# Nanobody design against 2,4-dihydroxyhept-2-ene-1,7-dioic acid aldolase

Target aldolase: MTLTAHVPTGHASRYLQQLCKHWGHKFETDFDAQQGRIALPMGAVRMTAAPEALTVTIEPKGDADVEQFKQVVVAHLDRFAFREGPLTFDWQ

Starting nanobody binder, numbered sequentially along its chain: QLQLVESGGGLVQAGGSMRLSCAASRNIISYVMGWHRQAPGKQRELVAKIDGDRTGYADSVKGRFTISRDNTKNTVYLQMNSLKVEDTAVYYCAAYDFEKSYLYWGQGTQVTVSS

Predicted complex (target, then binder):
Amino acid sequence: MTLTAHVPTGHASRYLQQLCKHWGHKFETDFDAQQGRIALPMGAVRMTAAPEALTVTIEPKGDADVEQFKQVVVAHLDRFAFREGPLTFDWQ
Amino acid sequence: QLQLVESGGGLVQAGGSMRLSCAASRNIISYVMGWHRQAPGKQRELVAKIDGDRTGYADSVKGRFTISRDNTKNTVYLQMNSLKVEDTAVYYCAAYDFEKSYLYWGQGTQVTVSS
């Protein structure tokens, strides 16, 4: 099962790289300025950066608390986005 | 394990005000504290956050809601003014431990805004 959010922002690549760098200290990550992935205990996170949006996909493990997983990702990205305020996540 | 307990919810008429409180079971100075809400049939959304002295608000509540904290009382507040029917939701207190990458949640408190 995967869930995807489109996140309108002009700073998608910055947030992608910040998140991957932050979690890369603890977890397996692979990223560049446009694409990233992180293997968390709760499941996989994948991101794609476009000029006006960040796309975030999560793949929860079968027993993961999906709402917790979503909101942990939101909380991390929102902390990086403090200058533009809370980002909008429309999960599908 | 950090426990969060919300209080202050209830019924209020549109245009009115309400203050929510969130009591934490221990010191909250190192957490990013926030209020989320979830209306029936909708996704849970971040409404307000406070990280040290920095605050942030969802566009839908900006100018009407104010988050604050009292670290000596381990308590976070949400002052809600000019309430609208659309603000009707269960409001959850949340604490984000950035170092552990973990969110703690309260049980929620119902806010109902009647016209």

All structures and binding effects here are predictions, not measurements.

## 1. G56F

True or false: G56F, in the binder's CDR2, weakens predicted binding?

Result: True, modelled binding is weaker. Phenylalanine rests against target Pro86, which glycine only grazes, but binder Leu46 loses that proline and binder Gln43 loses its hydrogen bond to target Trp91. The added bulk may unsettle these contacts. The starting sequence remains the template, the best design so far, on which each replacement is made.

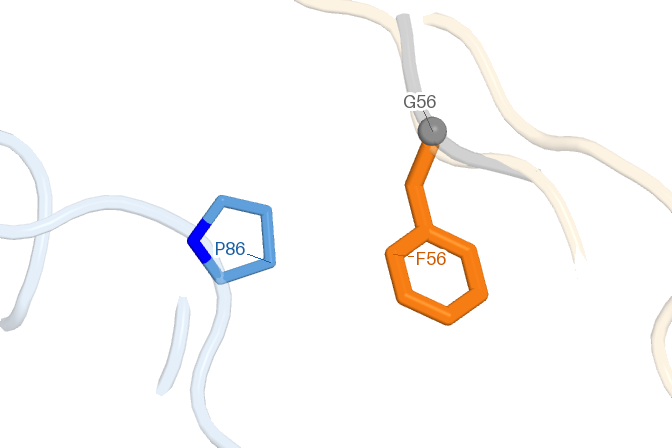
G56F beside target Pro86, with the old binder overlaid on the new pose (old side chain gray, new orange, target blue). Each close-up shows one of several predicted models, with close polar atoms joined by dashes; the description keeps to bonds found in a majority of the models.

## 2. F98Y

What effect does F98Y, in CDR3, have on predicted affinity?

Result: No discernible effect is predicted. Both rings contact target His22, His76 and Arg79. Tyrosine adds a hydrogen bond to His22 but gives up target Phe80, perhaps an even trade. The template keeps Phe98.

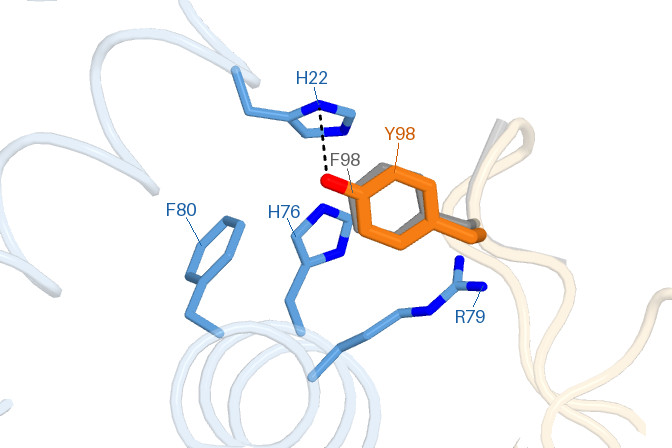
F98Y with target His22, His76, Arg79 and Phe80.

## 3. S101L

If S101L goes into CDR3, is the modelled complex more or less stable?

Result: More stable, by prediction. Serine hydrogen-bonds to target Trp23, whereas leucine lies against target Met42 and Val72. Covering these nonpolar side chains probably outweighs the lost bond. Binder Lys49 also gains a salt bridge to target Asp78. This design becomes the template.

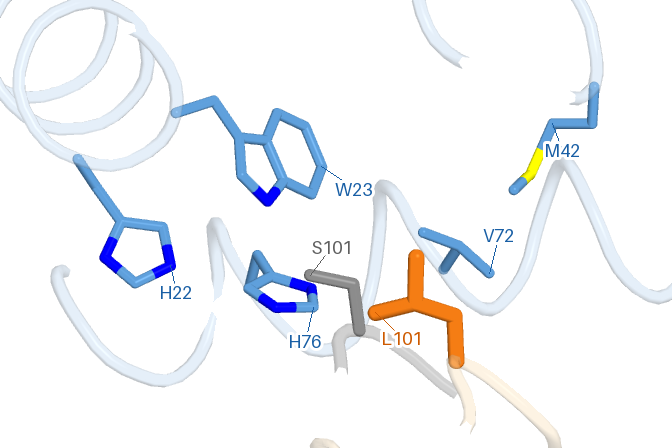
S101L with target Trp23, Met42 and Val72.

## 4. D51T

Would you expect D51T, in CDR2, to loosen the binder's hold?

Result: Yes, the predicted hold loosens greatly. Binder Asp51 forms a salt bridge with target Arg79, which small, neutral threonine cannot reproduce. That loss is a plausible cause, but the design has no reliable modelled pose to check. Asp51 stays.

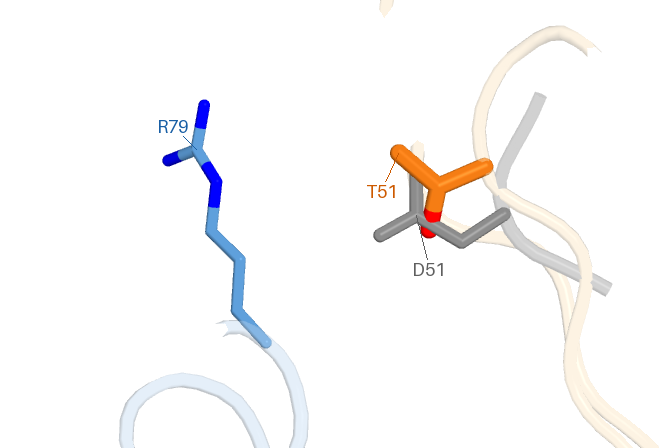
D51T with target Arg79.

## 5. L101Q

True or false: L101Q makes the nanobody a weaker predicted binder?

Result: True, computed binding weakens. Glutamine leaves target Met42 and Val72 for Trp23 and His76, and several other contacts revert to the starting pattern. Its polar amide seems less suited to the nonpolar patch, and the template keeps Leu101.

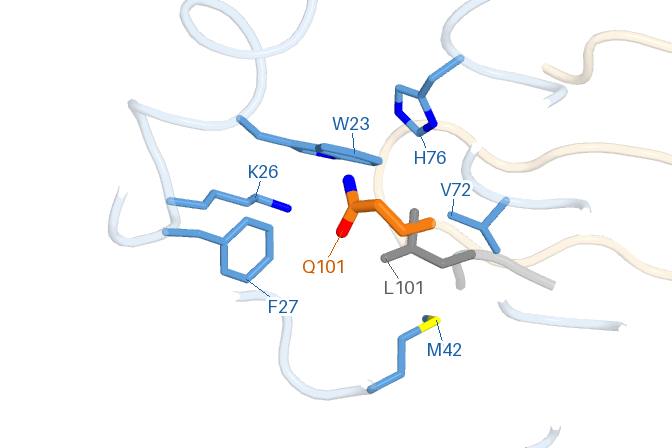
L101Q with target Trp23, Met42, Val72 and His76.

## 6. F98W

How does F98W affect computed affinity?

Result: Predicted affinity falls sharply. Tryptophan retains target His76 and Arg79 and exchanges Ala75 for His22. The larger ring may fit poorly, though that exchange alone hardly explains the size of the loss. Phe98 stays.

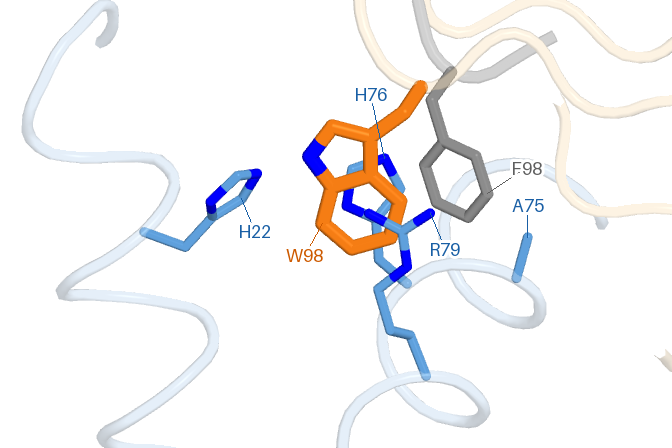
F98W with target His22, Ala75, His76 and Arg79.

## 7. L101I

With L101I in the binder, is the predicted complex more or less stable?

Result: Much less stable in the model. Isoleucine keeps target Val72 but meets Phe27 instead of Met42. It is as nonpolar as leucine but branches nearer the backbone, so shape probably matters here. Leu101 stays.

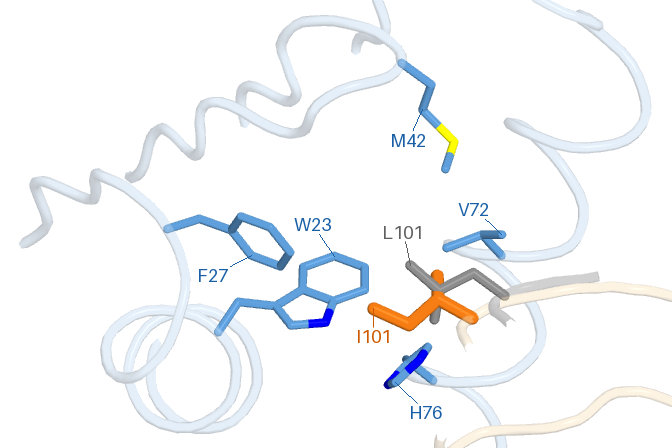
L101I with target Phe27, Met42 and Val72.

## 8. L103I

Would you expect L103I, in CDR3, to loosen the hold on the target?

Result: No, the predicted hold is about the same. Both residues touch target Gln71 and hydrogen-bond through their backbone to target Gln68. Isoleucine adds target Val72, while gains and losses elsewhere appear to balance. The template keeps Leu103.

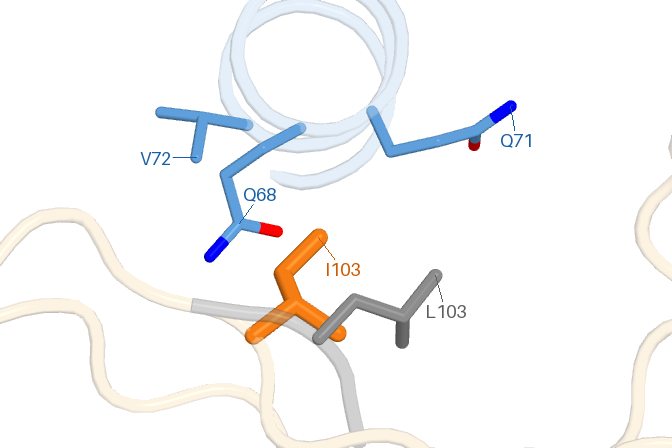
L103I with target Gln68, Gln71 and Val72.

## 9. L101Y

True or false: L101Y weakens modelled binding?

Result: True, predicted binding is weaker. Tyrosine keeps target Met42 and reaches Phe27 and Pro41, but leaves Val72. The binder's pose shifts, suggesting that the long ring fits only by disturbing other contacts. Leu101 stays.

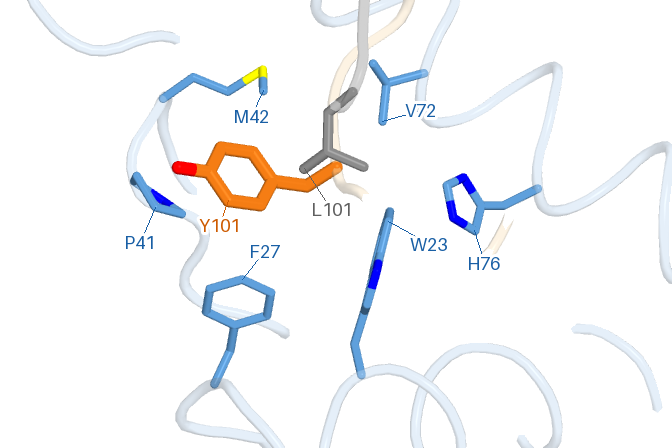
L101Y with target Phe27, Pro41, Met42 and Val72.

## 10. D51E

What does D51E do to predicted affinity?

Result: Computed affinity barely moves. Glutamate is one carbon longer than aspartate but preserves the negative charge and the salt bridge to target Arg79, which likely explains the tolerance. The template keeps Asp51.

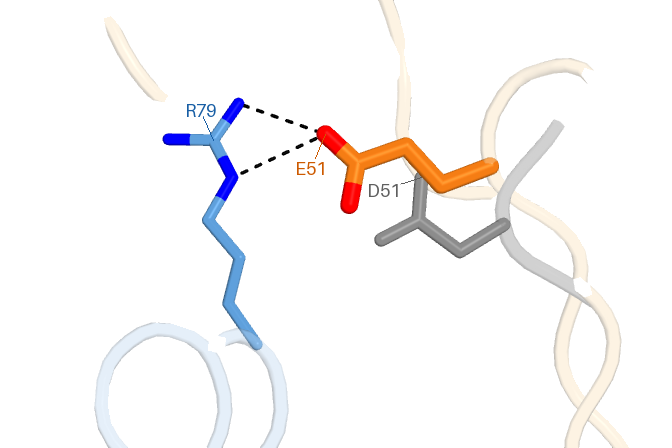
D51E with target Arg79.

## 11. F98L

If F98L goes into the binder, does the modelled complex gain or lose stability?

Result: It is predicted to be far less stable. Leucine still touches target Ala75, His76 and Arg79, and its backbone adds a hydrogen bond to His76. These contacts do not explain the drop, although the flat aromatic face may be missed. Phe98 stays.

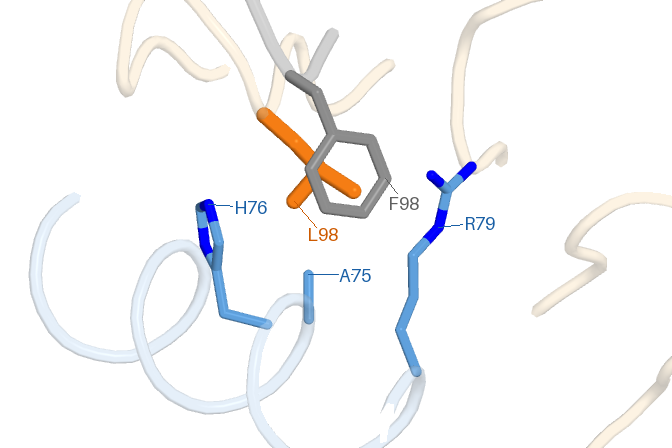
F98L with target Ala75, His76 and Arg79.

## 12. R54Y

Would you expect R54Y, in CDR2, to loosen the binder's grip?

Result: No, the predicted grip tightens. Binder Arg54 lies against target Phe82 but brings its positive charge close to target Arg79. Neutral tyrosine keeps the Phe82 contact and presumably relieves that repulsion. This design, R54Y/S101L, becomes the template.

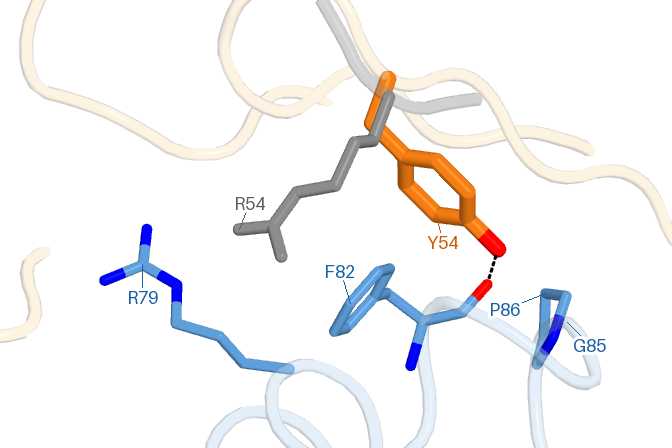
R54Y with target Arg79 and Phe82.

## 13. Y102A

True or false: Y102A, in CDR3, weakens predicted binding?

Result: True, and the computed loss is large. Binder Tyr102 rests against target Gln68, and alanine removes the whole ring. The tyrosine may also support the loop's shape, but without a dependable pose for this design the cause remains uncertain. Tyr102 stays.

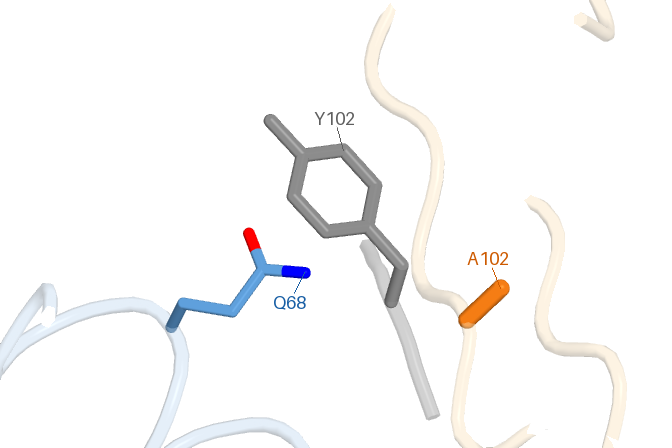
Y102A with target Gln68.

## 14. L101D

What is the effect of L101D on modelled affinity?

Result: Predicted affinity drops steeply. Aspartate forms hydrogen bonds to target Trp23 and His76 and a salt bridge to target Lys26, but abandons leucine's partners Phe27, Met42 and Val72. The new bonds apparently cannot repay the lost packing and the cost of stripping water from a charge. Leu101 stays.

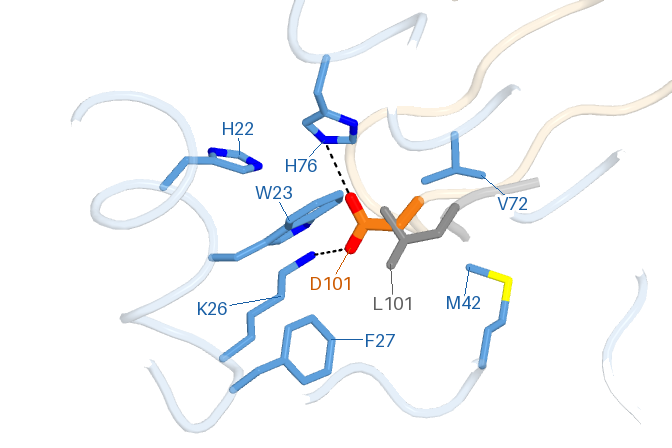
L101D with target Trp23, Lys26, Phe27, Met42, Val72 and His76.

## 15. F98Y

If F98Y goes into the R54Y/S101L template, is the predicted complex more or less stable?

Result: Less stable in the model. Tyrosine keeps target Ala75, His76 and Arg79, adding hydrogen bonds to Arg79 and the Ala75 backbone, so the contacts offer no clear cause. The same replacement is neutral in design 2, suggesting that its effect depends on the surrounding sequence. Phe98 stays.

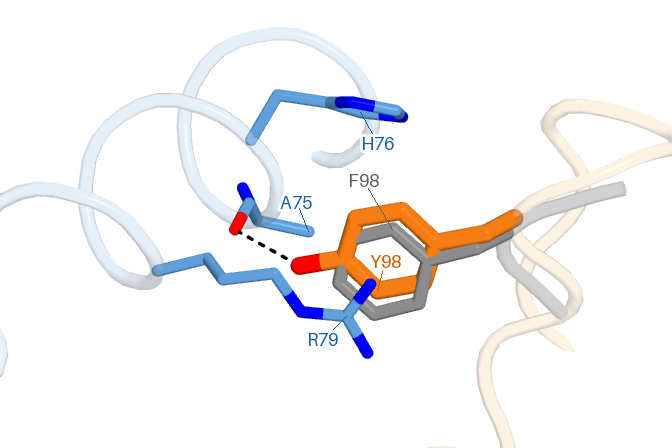
F98Y with target Ala75, His76 and Arg79.

## 16. L103H

Would you expect L103H to loosen the binder's hold?

Result: Yes, the modelled hold is much looser. Histidine preserves leucine's contacts with target Gln68 and Gln71. Binder Lys49 loses its salt bridge to target Asp78, but that also happens without penalty in design 8. A polar ring may simply suit this spot less than leucine or isoleucine does. Leu103 stays.

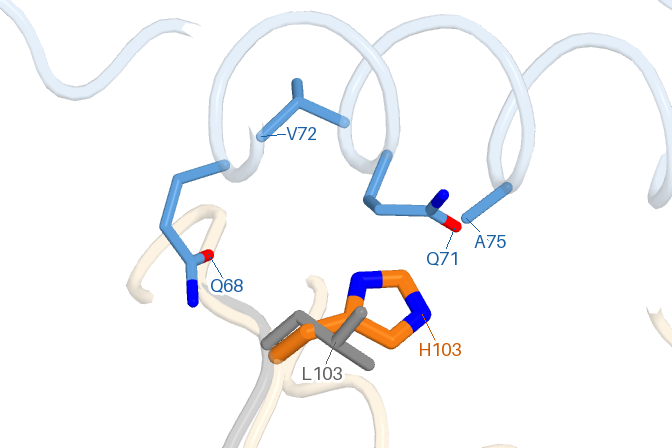
L103H with target Gln68, Gln71, Val72 and Ala75.

## 17. Y96L

True or false: Y96L, in CDR3, makes the nanobody a weaker predicted binder?

Result: False, computed binding strengthens. Leucine keeps target Ala75 but gives up tyrosine's contacts with Val72 and His76, including a hydrogen bond. Meanwhile, binder Phe98 gains packing and a backbone hydrogen bond with target His22, and binder Val32 meets target Arg79. The smaller residue may let its neighbors settle better. This design, R54Y/Y96L/S101L, becomes the template.

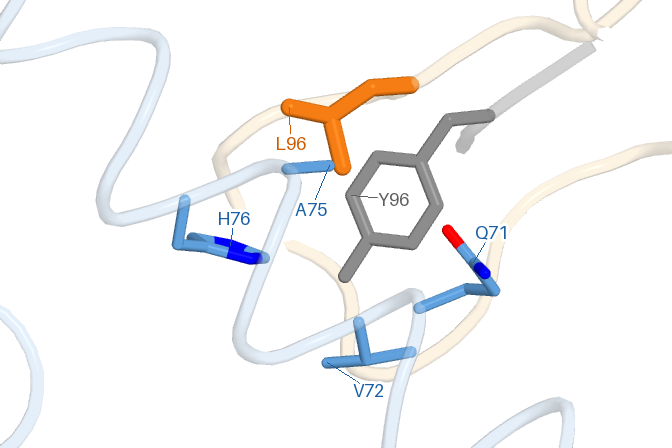
Y96L with target Val72, Ala75 and His76.

## 18. Y57F

How does Y57F, in CDR2, affect predicted affinity?

Result: No clear change is predicted. Tyrosine only brushes target Pro86, and phenylalanine likewise skims Gly85 and Pro86. The hydroxyl seems to contribute little at this edge of the interface. The template keeps Tyr57.

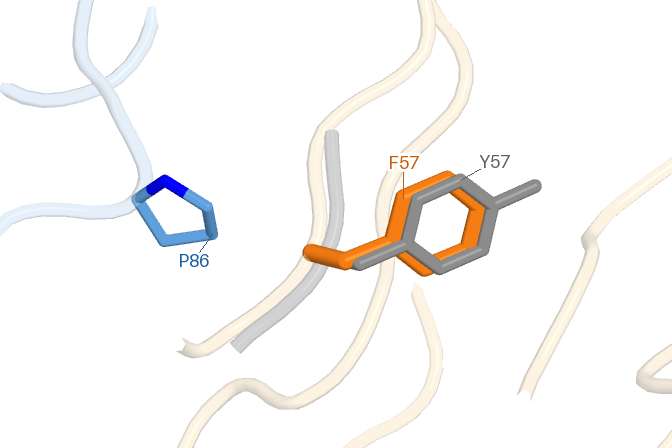
Y57F with target Pro86.

## 19. D51W

With D51W in the binder, is the modelled complex more or less stable?

Result: About equally stable, by prediction. The salt bridge to target Arg79 disappears, but tryptophan lies against both Arg79 and Phe82, and binder Lys49 gains contacts with target Ala81 and Pro86. The broad ring may compensate in a way that threonine cannot. The template keeps Asp51.

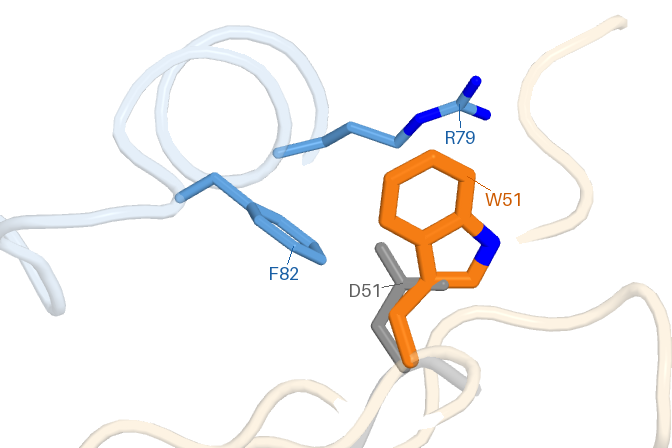
D51W with target Arg79 and Phe82.

## What this target wants from a binder

The best design carries R54Y/Y96L/S101L. It has a confidently modelled interface and is predicted to bind far better than the starting nanobody.

Final sequence: QLQLVESGGGLVQAGGSMRLSCAASRNIISYVMGWHRQAPGKQRELVAKIDGDYTGYADSVKGRFTISRDNTKNTVYLQMNSLKVEDTAVYYCAALDFEKLYLYWGQGTQVTVSS

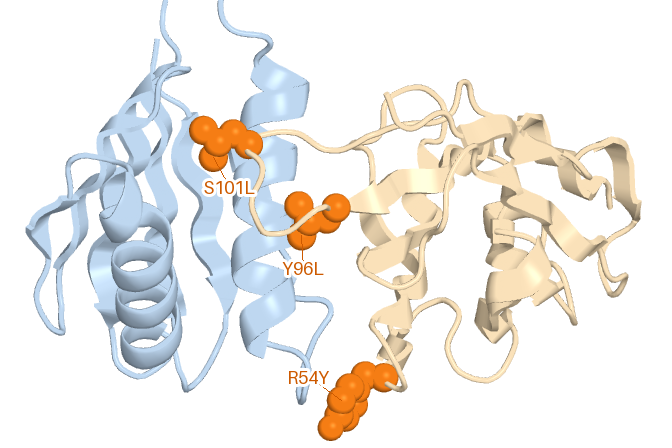
The final complex, with the target pale blue, the binder pale orange and the R54Y/Y96L/S101L side chains as orange spheres.

The predictions favor an interface built largely on closely fitting nonpolar and aromatic residues in CDR3. Binder position 101 does best with leucine, which in the final complex covers target Trp23, Phe27, Leu40, Pro41 and Met42. Position 98 favors phenylalanine, set against target His22, His76, Arg79 and Phe80. Along the target helix from Gln68 to Ala75, the binder does well with leucine at 96, tyrosine at 102, and leucine or isoleucine at 103.

In CDR2, the predictions favor side chains that accommodate target Arg79 and Phe82. Binder position 51 accepts either an acid that pairs with the arginine or a tryptophan that lies against it, and position 54 prefers neutral tyrosine to arginine.

The predictions disfavor a positive charge near target Arg79 and, in the binder, threonine at 51, phenylalanine at 56, alanine at 102 and histidine at 103. They also argue against trading Leu101's packing for polar bonds, and against assuming that similar side chains are interchangeable at 98 or 101.